Editing a nanobody against a formyltransferase family protein

The target is a formyltransferase family protein from Actinomycetes, possibly a single domain of it, and the binder is a nanobody (VHH).

Target sequence: MRIVFLGYGEIGATVLGPLAERHEVTMVVTHEPAYAGLREQHVVTLAEKLGLPFRFARRADEPQVLPVLREAAPEVLVSANWRTRLPESVLNIPTRYPVNVHDALLPAYAGFGSVNWSIRNGESRIGR

Starting nanobody: EVQLVESGGGLVQAGGSLRLSCVASGITISTNSMAWYRQPPGNERDWVATIQRKFTSYADSVKGRFTVSRDNAKNTLYLQMNSLEPEDTATYYCWDYRDQIWGQGTLVTVSS

This is the structural model for those sequences.
Amino acid sequence: MRIVFLGYGEIGATVLGPLAERHEVTMVVTHEPAYAGLREQHVVTLAEKLGLPFRFARRADEPQVLPVLREAAPEVLVSANWRTRLPESVLNIPTRYPVNVHDALLPAYAGFGSVNWSIRNGESRIGR
Amino acid sequence: EVQLVESGGGLVQAGGSLRLSCVASGITISTNSMAWYRQPPGNERDWVATIQRKFTSYADSVKGRFTVSRDNAKNTLYLQMNSLEPEDTATYYCWDYRDQIWGQGTLVTVSS
């Protein structure tokens, strides 16, 4: 499947790795690496290592990013540890559905998901 | 203290070219995502171009005519504007995404 990935930090990279092994990740969006500490570079570092295209944004609907997400033509949009609100204009981009991966892949954290979506790669739908 | 100072604006005839500069202080421009915006008279600021690491992106209205670049040694962001049209008349601002800082602006006027 064609996937657009929005994520940040170590948690984001932990999700991105397996996704890129099983699917075509057509675009990665992450936050600027410099303001949140040393660990904010995990996603961009992995994207560079894997040769994936990427962009930086604070919000995913910024004018330099939104057209790129649409042009990537994703079937699924996956978010993991994305630090800003995802507006409907972004959530409506995938032809199938958006998915937020929260806590389902995090053995180190017990946390809260505000919205959970199914992951297409054969995992059960993670409801909320 | 972060400061961005634009220069290079002026009066130019349609079809002409200008290069705008944005000199940064208090930050290292090479590591930040940077952009150009413009504000036409009586209108809101519109996005023009962005540079992030080695990637660039442009508003549809300027693709093929404008080029954003930077010189890391001079800590300076550039906007090369070719084939200028009267609709390009605006005050041009540079923008630092990380620190969310605007420059003071430089006026570009394109006459027909």

All structures and binding effects here are computed predictions, with no experimental measurement behind them. Residues are numbered sequentially along each chain, not by an antibody scheme.

The starting design sets CDR2 against a target strand running from Phe54 to Phe56. The nanobody's Gln52 hydrogen-bonds to the backbone of target Phe56 and rests against that residue. Its Arg53 lies against target Phe54 and Phe56 and forms a salt bridge with Glu48 on a target helix, while its Phe55 covers target Phe54 and Arg55.

Target loops supply the other contacts. Nanobody Trp47, Thr50 and Tyr97 gather around target Gln64, with framework Trp47 also touching target Pro63 and Tyr97 adding a hydrogen bond to Gln64. Ser33 in CDR1 hydrogen-bonds to target Glu32, and Arg98 in CDR3 leans on target Ala34.

Every edit is made in the nanobody. Each design is compared with the parent sequence, meaning the best one so far.

Design 1. Arg98Leu/Gln100Glu changes two CDR3 residues, the first resting on target Ala34 and the second grazing target Arg58. The pair is predicted to be advantageous, and this becomes the parent sequence. Leu98 keeps the Ala34 contact, and Glu100 forms a salt bridge with Arg58. A nonpolar side chain suits alanine and an acid suits arginine, so either edit could contribute.

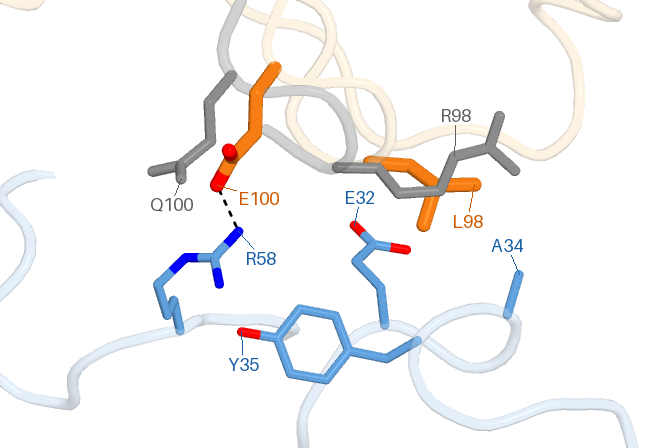
Arg98Leu/Gln100Glu near target Ala34 and Arg58, with old side chains in gray, new ones in orange and target residues in blue. Only one of the repeated predictions is pictured each time, with dashes for its possible hydrogen bonds; the discussion ignores those that don't recur across predictions.

Design 2. Arg53Tyr/Phe55Gly replaces the CDR2 arginine that reaches target Glu48, Phe54 and Phe56, along with the ring covering target Phe54 and Arg55. The design is far inferior by the score, and no reliable binding arrangement emerges. Tyrosine cannot form the salt bridge and glycine has no side chain to pack, so both losses may matter.

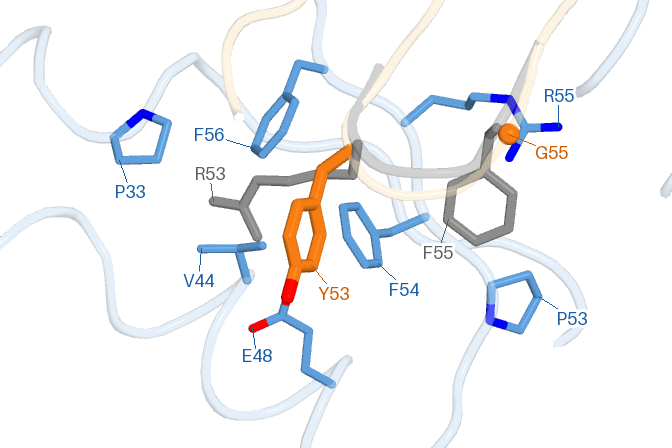
Arg53Tyr/Phe55Gly laid onto the parent's pose, with target Glu48, Phe54, Arg55 and Phe56.

Design 3. Arg53Met/Tyr97Asn removes the same partner of target Glu48 and shortens the CDR3 residue lying on target Gln64. A much weaker binder is expected, and the nanobody cannot be placed with confidence. Methionine offers a long side chain without the charge, while asparagine offers less packing surface than tyrosine. Their effects cannot be separated here.

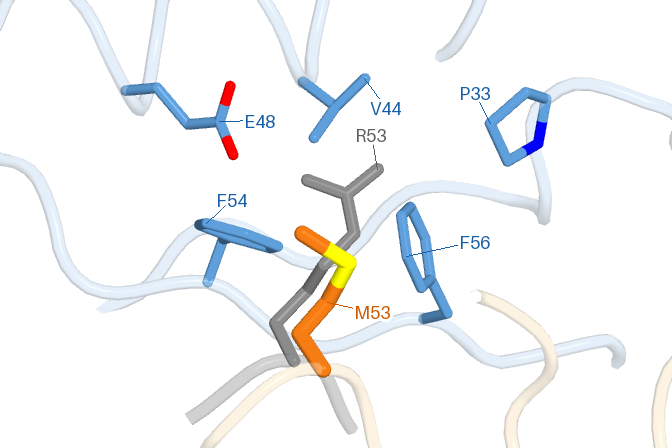
Arg53Met among target Val44, Glu48, Phe54 and Phe56.

Design 4. Leu98Arg restores the starting residue where leucine sits against target Ala34. The edit is predicted to be damaging, so the parent keeps leucine. Arg98 makes no consistent contact with the target, which suggests that leucine's small nonpolar contact is useful in this sequence.

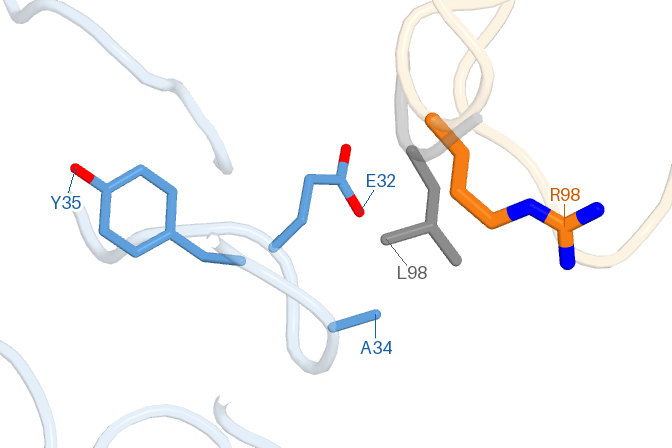
Leu98Arg beside target Glu32, Ala34 and Tyr35.

Design 5. Ser57Asp changes a CDR2 serine that only brushes target Arg55, Gln64 and Val68. The result is superior by the score and becomes the parent sequence. Asp57 forms a salt bridge with target Arg55. The gain probably comes from turning a marginal contact into a pairing of opposite charges.

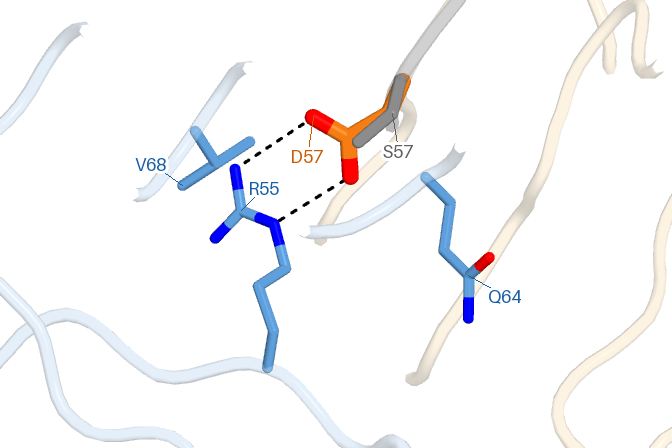
Ser57Asp with target Arg55, Gln64 and Val68.

Design 6. Tyr97Arg/Glu100Trp alters the CDR3 residues that rest on target Gln64 and pair with target Arg58. These edits are predicted to be severely damaging, leaving the binding position uncertain. Tryptophan gives up the salt bridge, and the new arginine may bring unwelcome positive charge toward target Arg58.

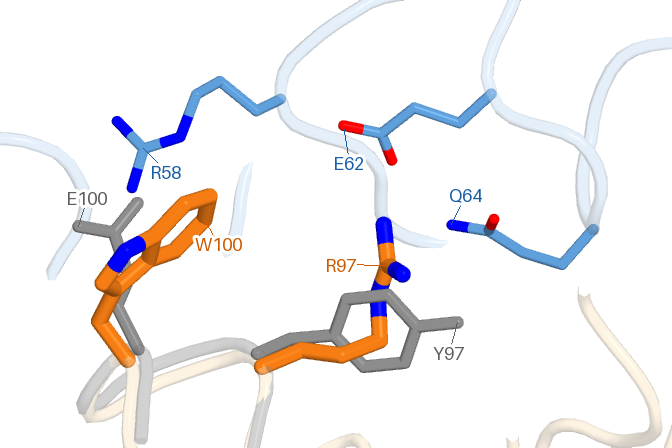
Tyr97Arg/Glu100Trp laid onto the parent's pose, with target Arg58, Glu62 and Gln64.

Design 7. Phe55Val/Leu98Arg shrinks the side chain covering target Phe54 and Arg55 and replaces the leucine on target Ala34. This design is expected to be a stronger binder and takes over as the parent sequence. Val55 packs against Arg55 alone, and Arg98 scarcely reaches Ala34. Because Leu98Arg was unfavorable by itself in design 4, valine is the likelier source of the gain, although Asp57 has been added since. The contacts do not explain the improvement.

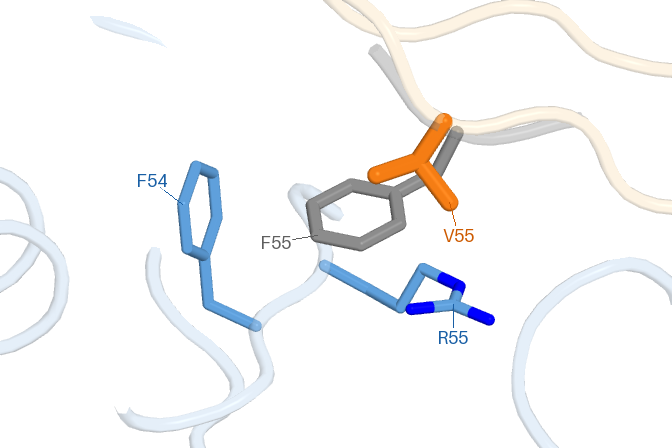
Phe55Val against target Phe54 and Arg55.

Design 8. Ser33Thr adds a methyl group to the CDR1 residue that hydrogen-bonds to target Glu32. The design is far inferior by the score and has no dependable pose. Threonine retains a hydroxyl, so the likely difficulty is its shape: the branch may crowd the site or turn the hydroxyl away from Glu32. A chemically conservative edit can still have a large predicted effect.

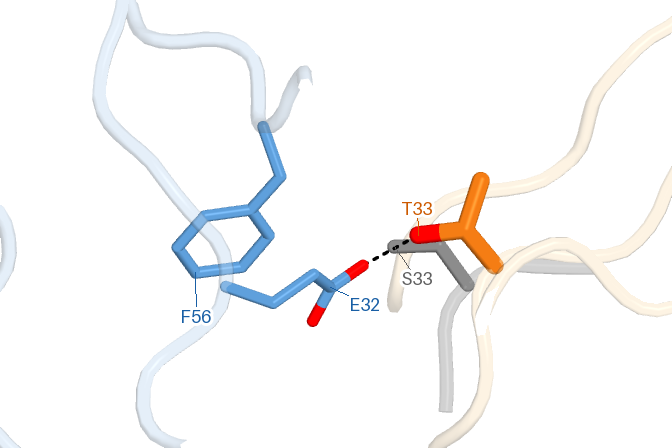
Ser33Thr near target Glu32 and Phe56.

Design 9. Asp57Asn/Arg98Ile neutralizes the partner of target Arg55 and replaces the arginine skimming target Ala34. The combination is predicted to be highly damaging. Asn57 hydrogen-bonds to the backbone of target Gln64, and Ile98 rests on target Glu32. These new contacts apparently fail to make up for the lost salt bridge, though either edit could be at fault.

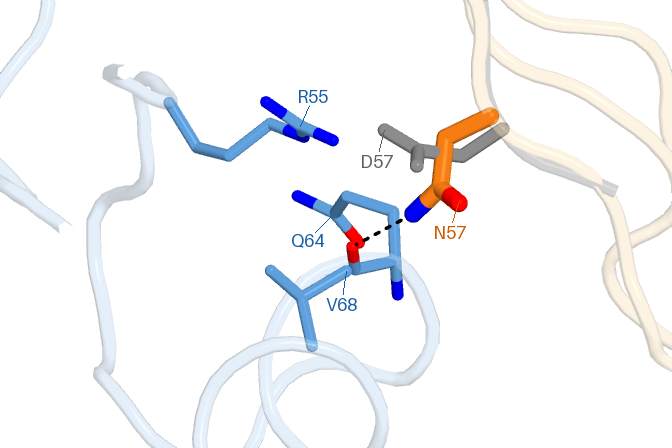
Asp57Asn with target Arg55, Gln64 and Val68.

Design 10. Ser33Asp/Thr50Ser changes the hydrogen-bond donor to target Glu32 and trims a CDR2 residue lying against target Gln64. The nanobody is expected to be a far weaker binder, with no convincing placement. Aspartate would face another negative charge at Glu32, and serine lacks a methyl group that may help threonine pack.

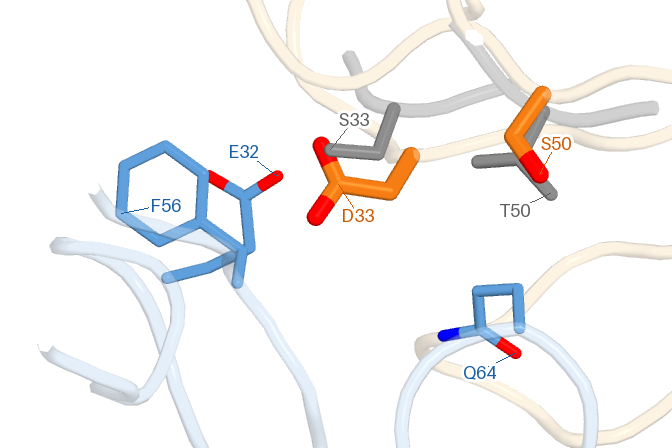
Ser33Asp/Thr50Ser with target Glu32, Phe56 and Gln64.

Design 11. Thr50Ile/Val55Phe enlarges the residues touching target Gln64 and Arg55, respectively. By the score it is greatly inferior, and its pose is unresolved. Earlier parents accommodated Phe55, which casts suspicion on Ile50, a bulkier residue with no hydroxyl beside a polar glutamine. Undoing the valine edit may also contribute.

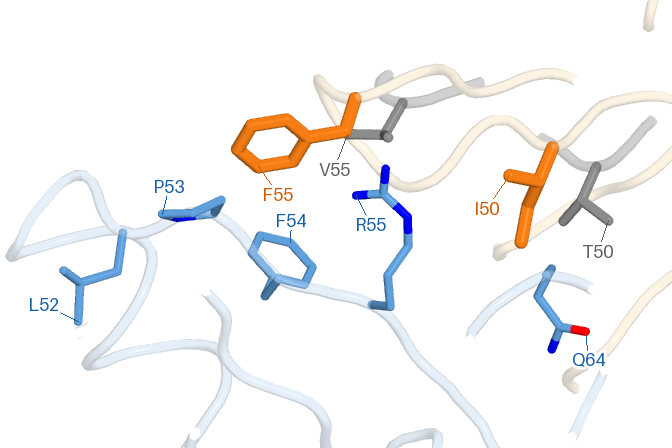
Thr50Ile/Val55Phe near target Phe54, Arg55 and Gln64.

Design 12. Ser33Met/Tyr97Lys replaces the serine bonded to target Glu32 and the ring resting on target Gln64. The edits are predicted to be very damaging, and no trustworthy complex results. Methionine is larger than serine and cannot supply its hydrogen bond, while lysine puts a charge where a ring packed. Either could disturb the fit.

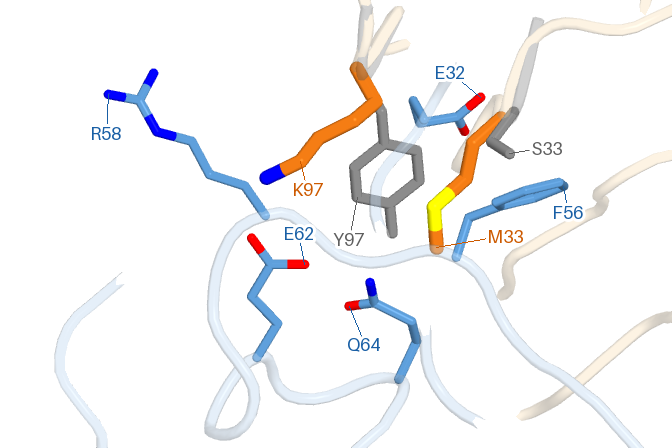
Ser33Met/Tyr97Lys laid onto the parent's pose, with target Glu32, Phe56, Arg58 and Gln64.

Design 13. Thr31Gly/Glu100Asp removes a CDR1 side chain that lightly touches target Glu32 and shortens the acid paired with target Arg58. A much weaker binder is expected. Gly31 has no lasting target contact, and Asp100 only grazes Arg58, without the salt bridge. Aspartate seems too short to bridge the gap, although glycine may also loosen CDR1.

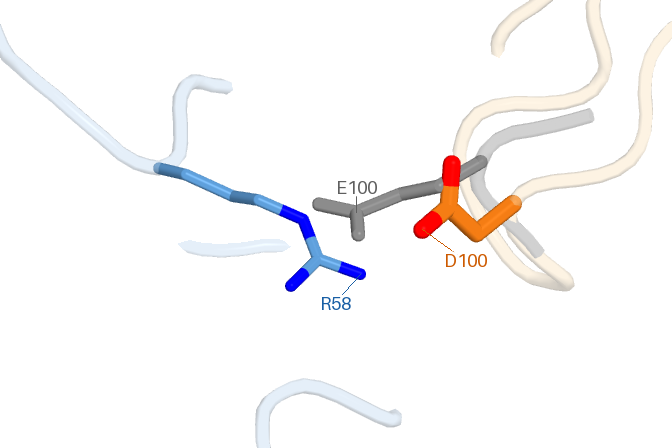
Glu100Asp beside target Arg58.

Design 14. Tyr97Met exchanges the ring lying on target Gln64 for a flexible, nonpolar side chain. The edit is predicted to be tolerated, with about the same result as the parent sequence, which stays in place. Met97 still packs against Gln64, and nanobody Arg98 gains a contact with target Glu32. Position 97 appears to need packing surface more than an aromatic ring or a hydroxyl.

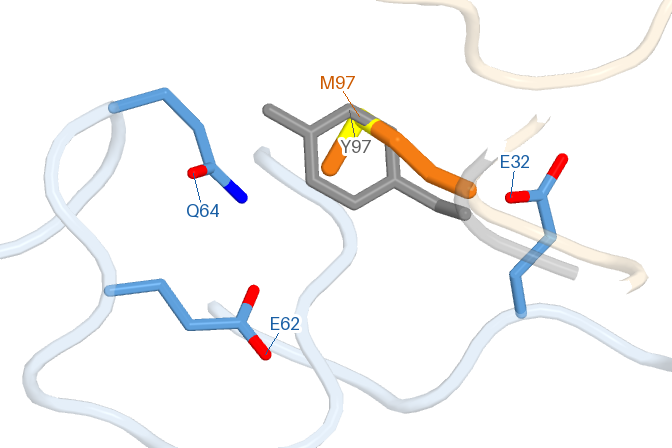
Tyr97Met with target Glu32, Glu62 and Gln64.

Design 15. Ser33Gly/Arg98Asp removes the hydroxyl bonded to target Glu32 and reverses the charge of the residue just touching target Ala34. The design is far inferior by the score, without a credible pose. Glycine forfeits the hydrogen bond, and aspartate may be repelled by the nearby Glu32.

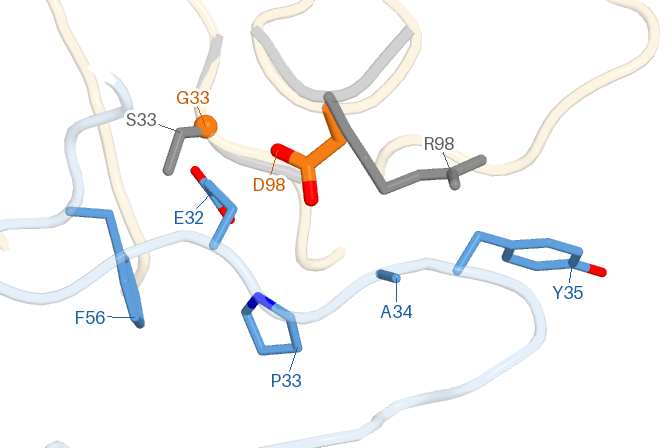
Ser33Gly/Arg98Asp laid onto the parent's pose, with target Glu32, Ala34 and Tyr35.

Design 16. Asp57Asn, now on its own, changes the residue that packs against target Arg55 and forms a salt bridge with it. It is predicted to be severely damaging, and the nanobody's position becomes uncertain. Asparagine is nearly the same size as aspartate, which points to charge as the important property. This edit could by itself account for the outcome of design 9.

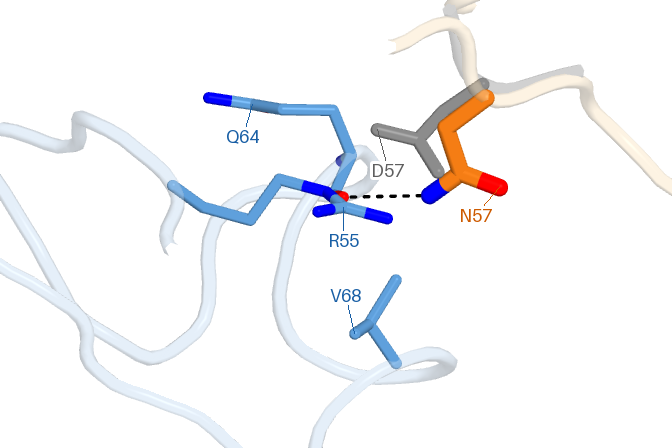
Asp57Asn near target Arg55, Gln64 and Val68.

Design 17. Ser33Asp/Arg53Ile replaces the partner of target Glu32 and the arginine that pairs with target Glu48 while resting on target Phe56. This is expected to be a far weaker binder, and no reliable arrangement is found. Both target glutamates lose their partners, and Glu32 would face a like charge, so either edit could be responsible.

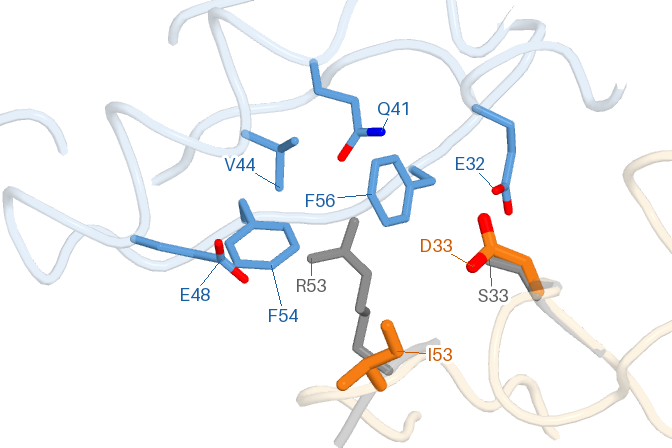
Ser33Asp/Arg53Ile laid onto the parent's pose, with target Glu32, Glu48, Phe54 and Phe56.

The best sequence overall is design 7. It carries Phe55Val/Ser57Asp/Gln100Glu relative to the start, with position 98 back at arginine. It is far superior to the starting design by the score, and its predicted interface is moderately confident.

Final nanobody: EVQLVESGGGLVQAGGSLRLSCVASGITISTNSMAWYRQPPGNERDWVATIQRKVTDYADSVKGRFTVSRDNAKNTLYLQMNSLEPEDTATYYCWDYRDEIWGQGTLVTVSS

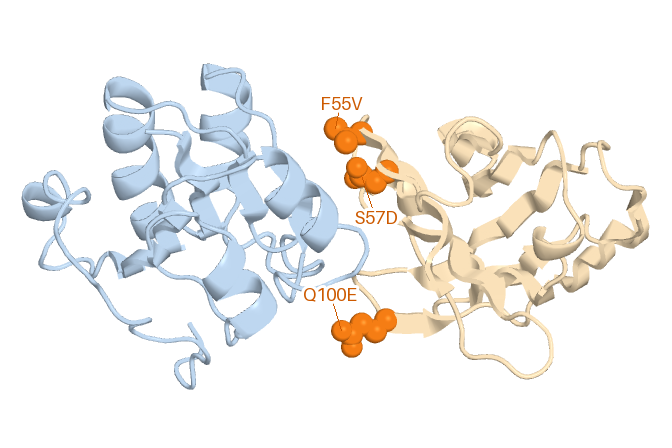
The final complex, with the target in pale blue, the nanobody in pale orange and the side chains that differ from the start as orange spheres.

Against this target, the predictions favor a binder that matches three charges: Asp57 for target Arg55, Glu100 for target Arg58 and Arg53 for target Glu48. The evidence is clearest for Asp57, since positions 53 and 100 were only edited alongside others. They also favor a small hydroxyl, Ser33, facing target Glu32.

For packing, the preferred design has a compact Val55 on target Arg55, Thr50 against target Gln64, and either tyrosine or methionine at position 97 on that same glutamine. Trp47 and Gln52 keep their contacts with the target loop and strand, but neither was varied. Position 98 contributes little direct contact in the final design, and its preference may depend on the surrounding sequence.

The predictions argue most directly against neutralizing Asp57 or replacing Ser33, even with threonine. On the weaker evidence of paired edits, they also discourage removing Arg53, shortening or replacing Glu100, changing Thr50, putting asparagine or a positive charge at position 97, and placing acids near target Glu32.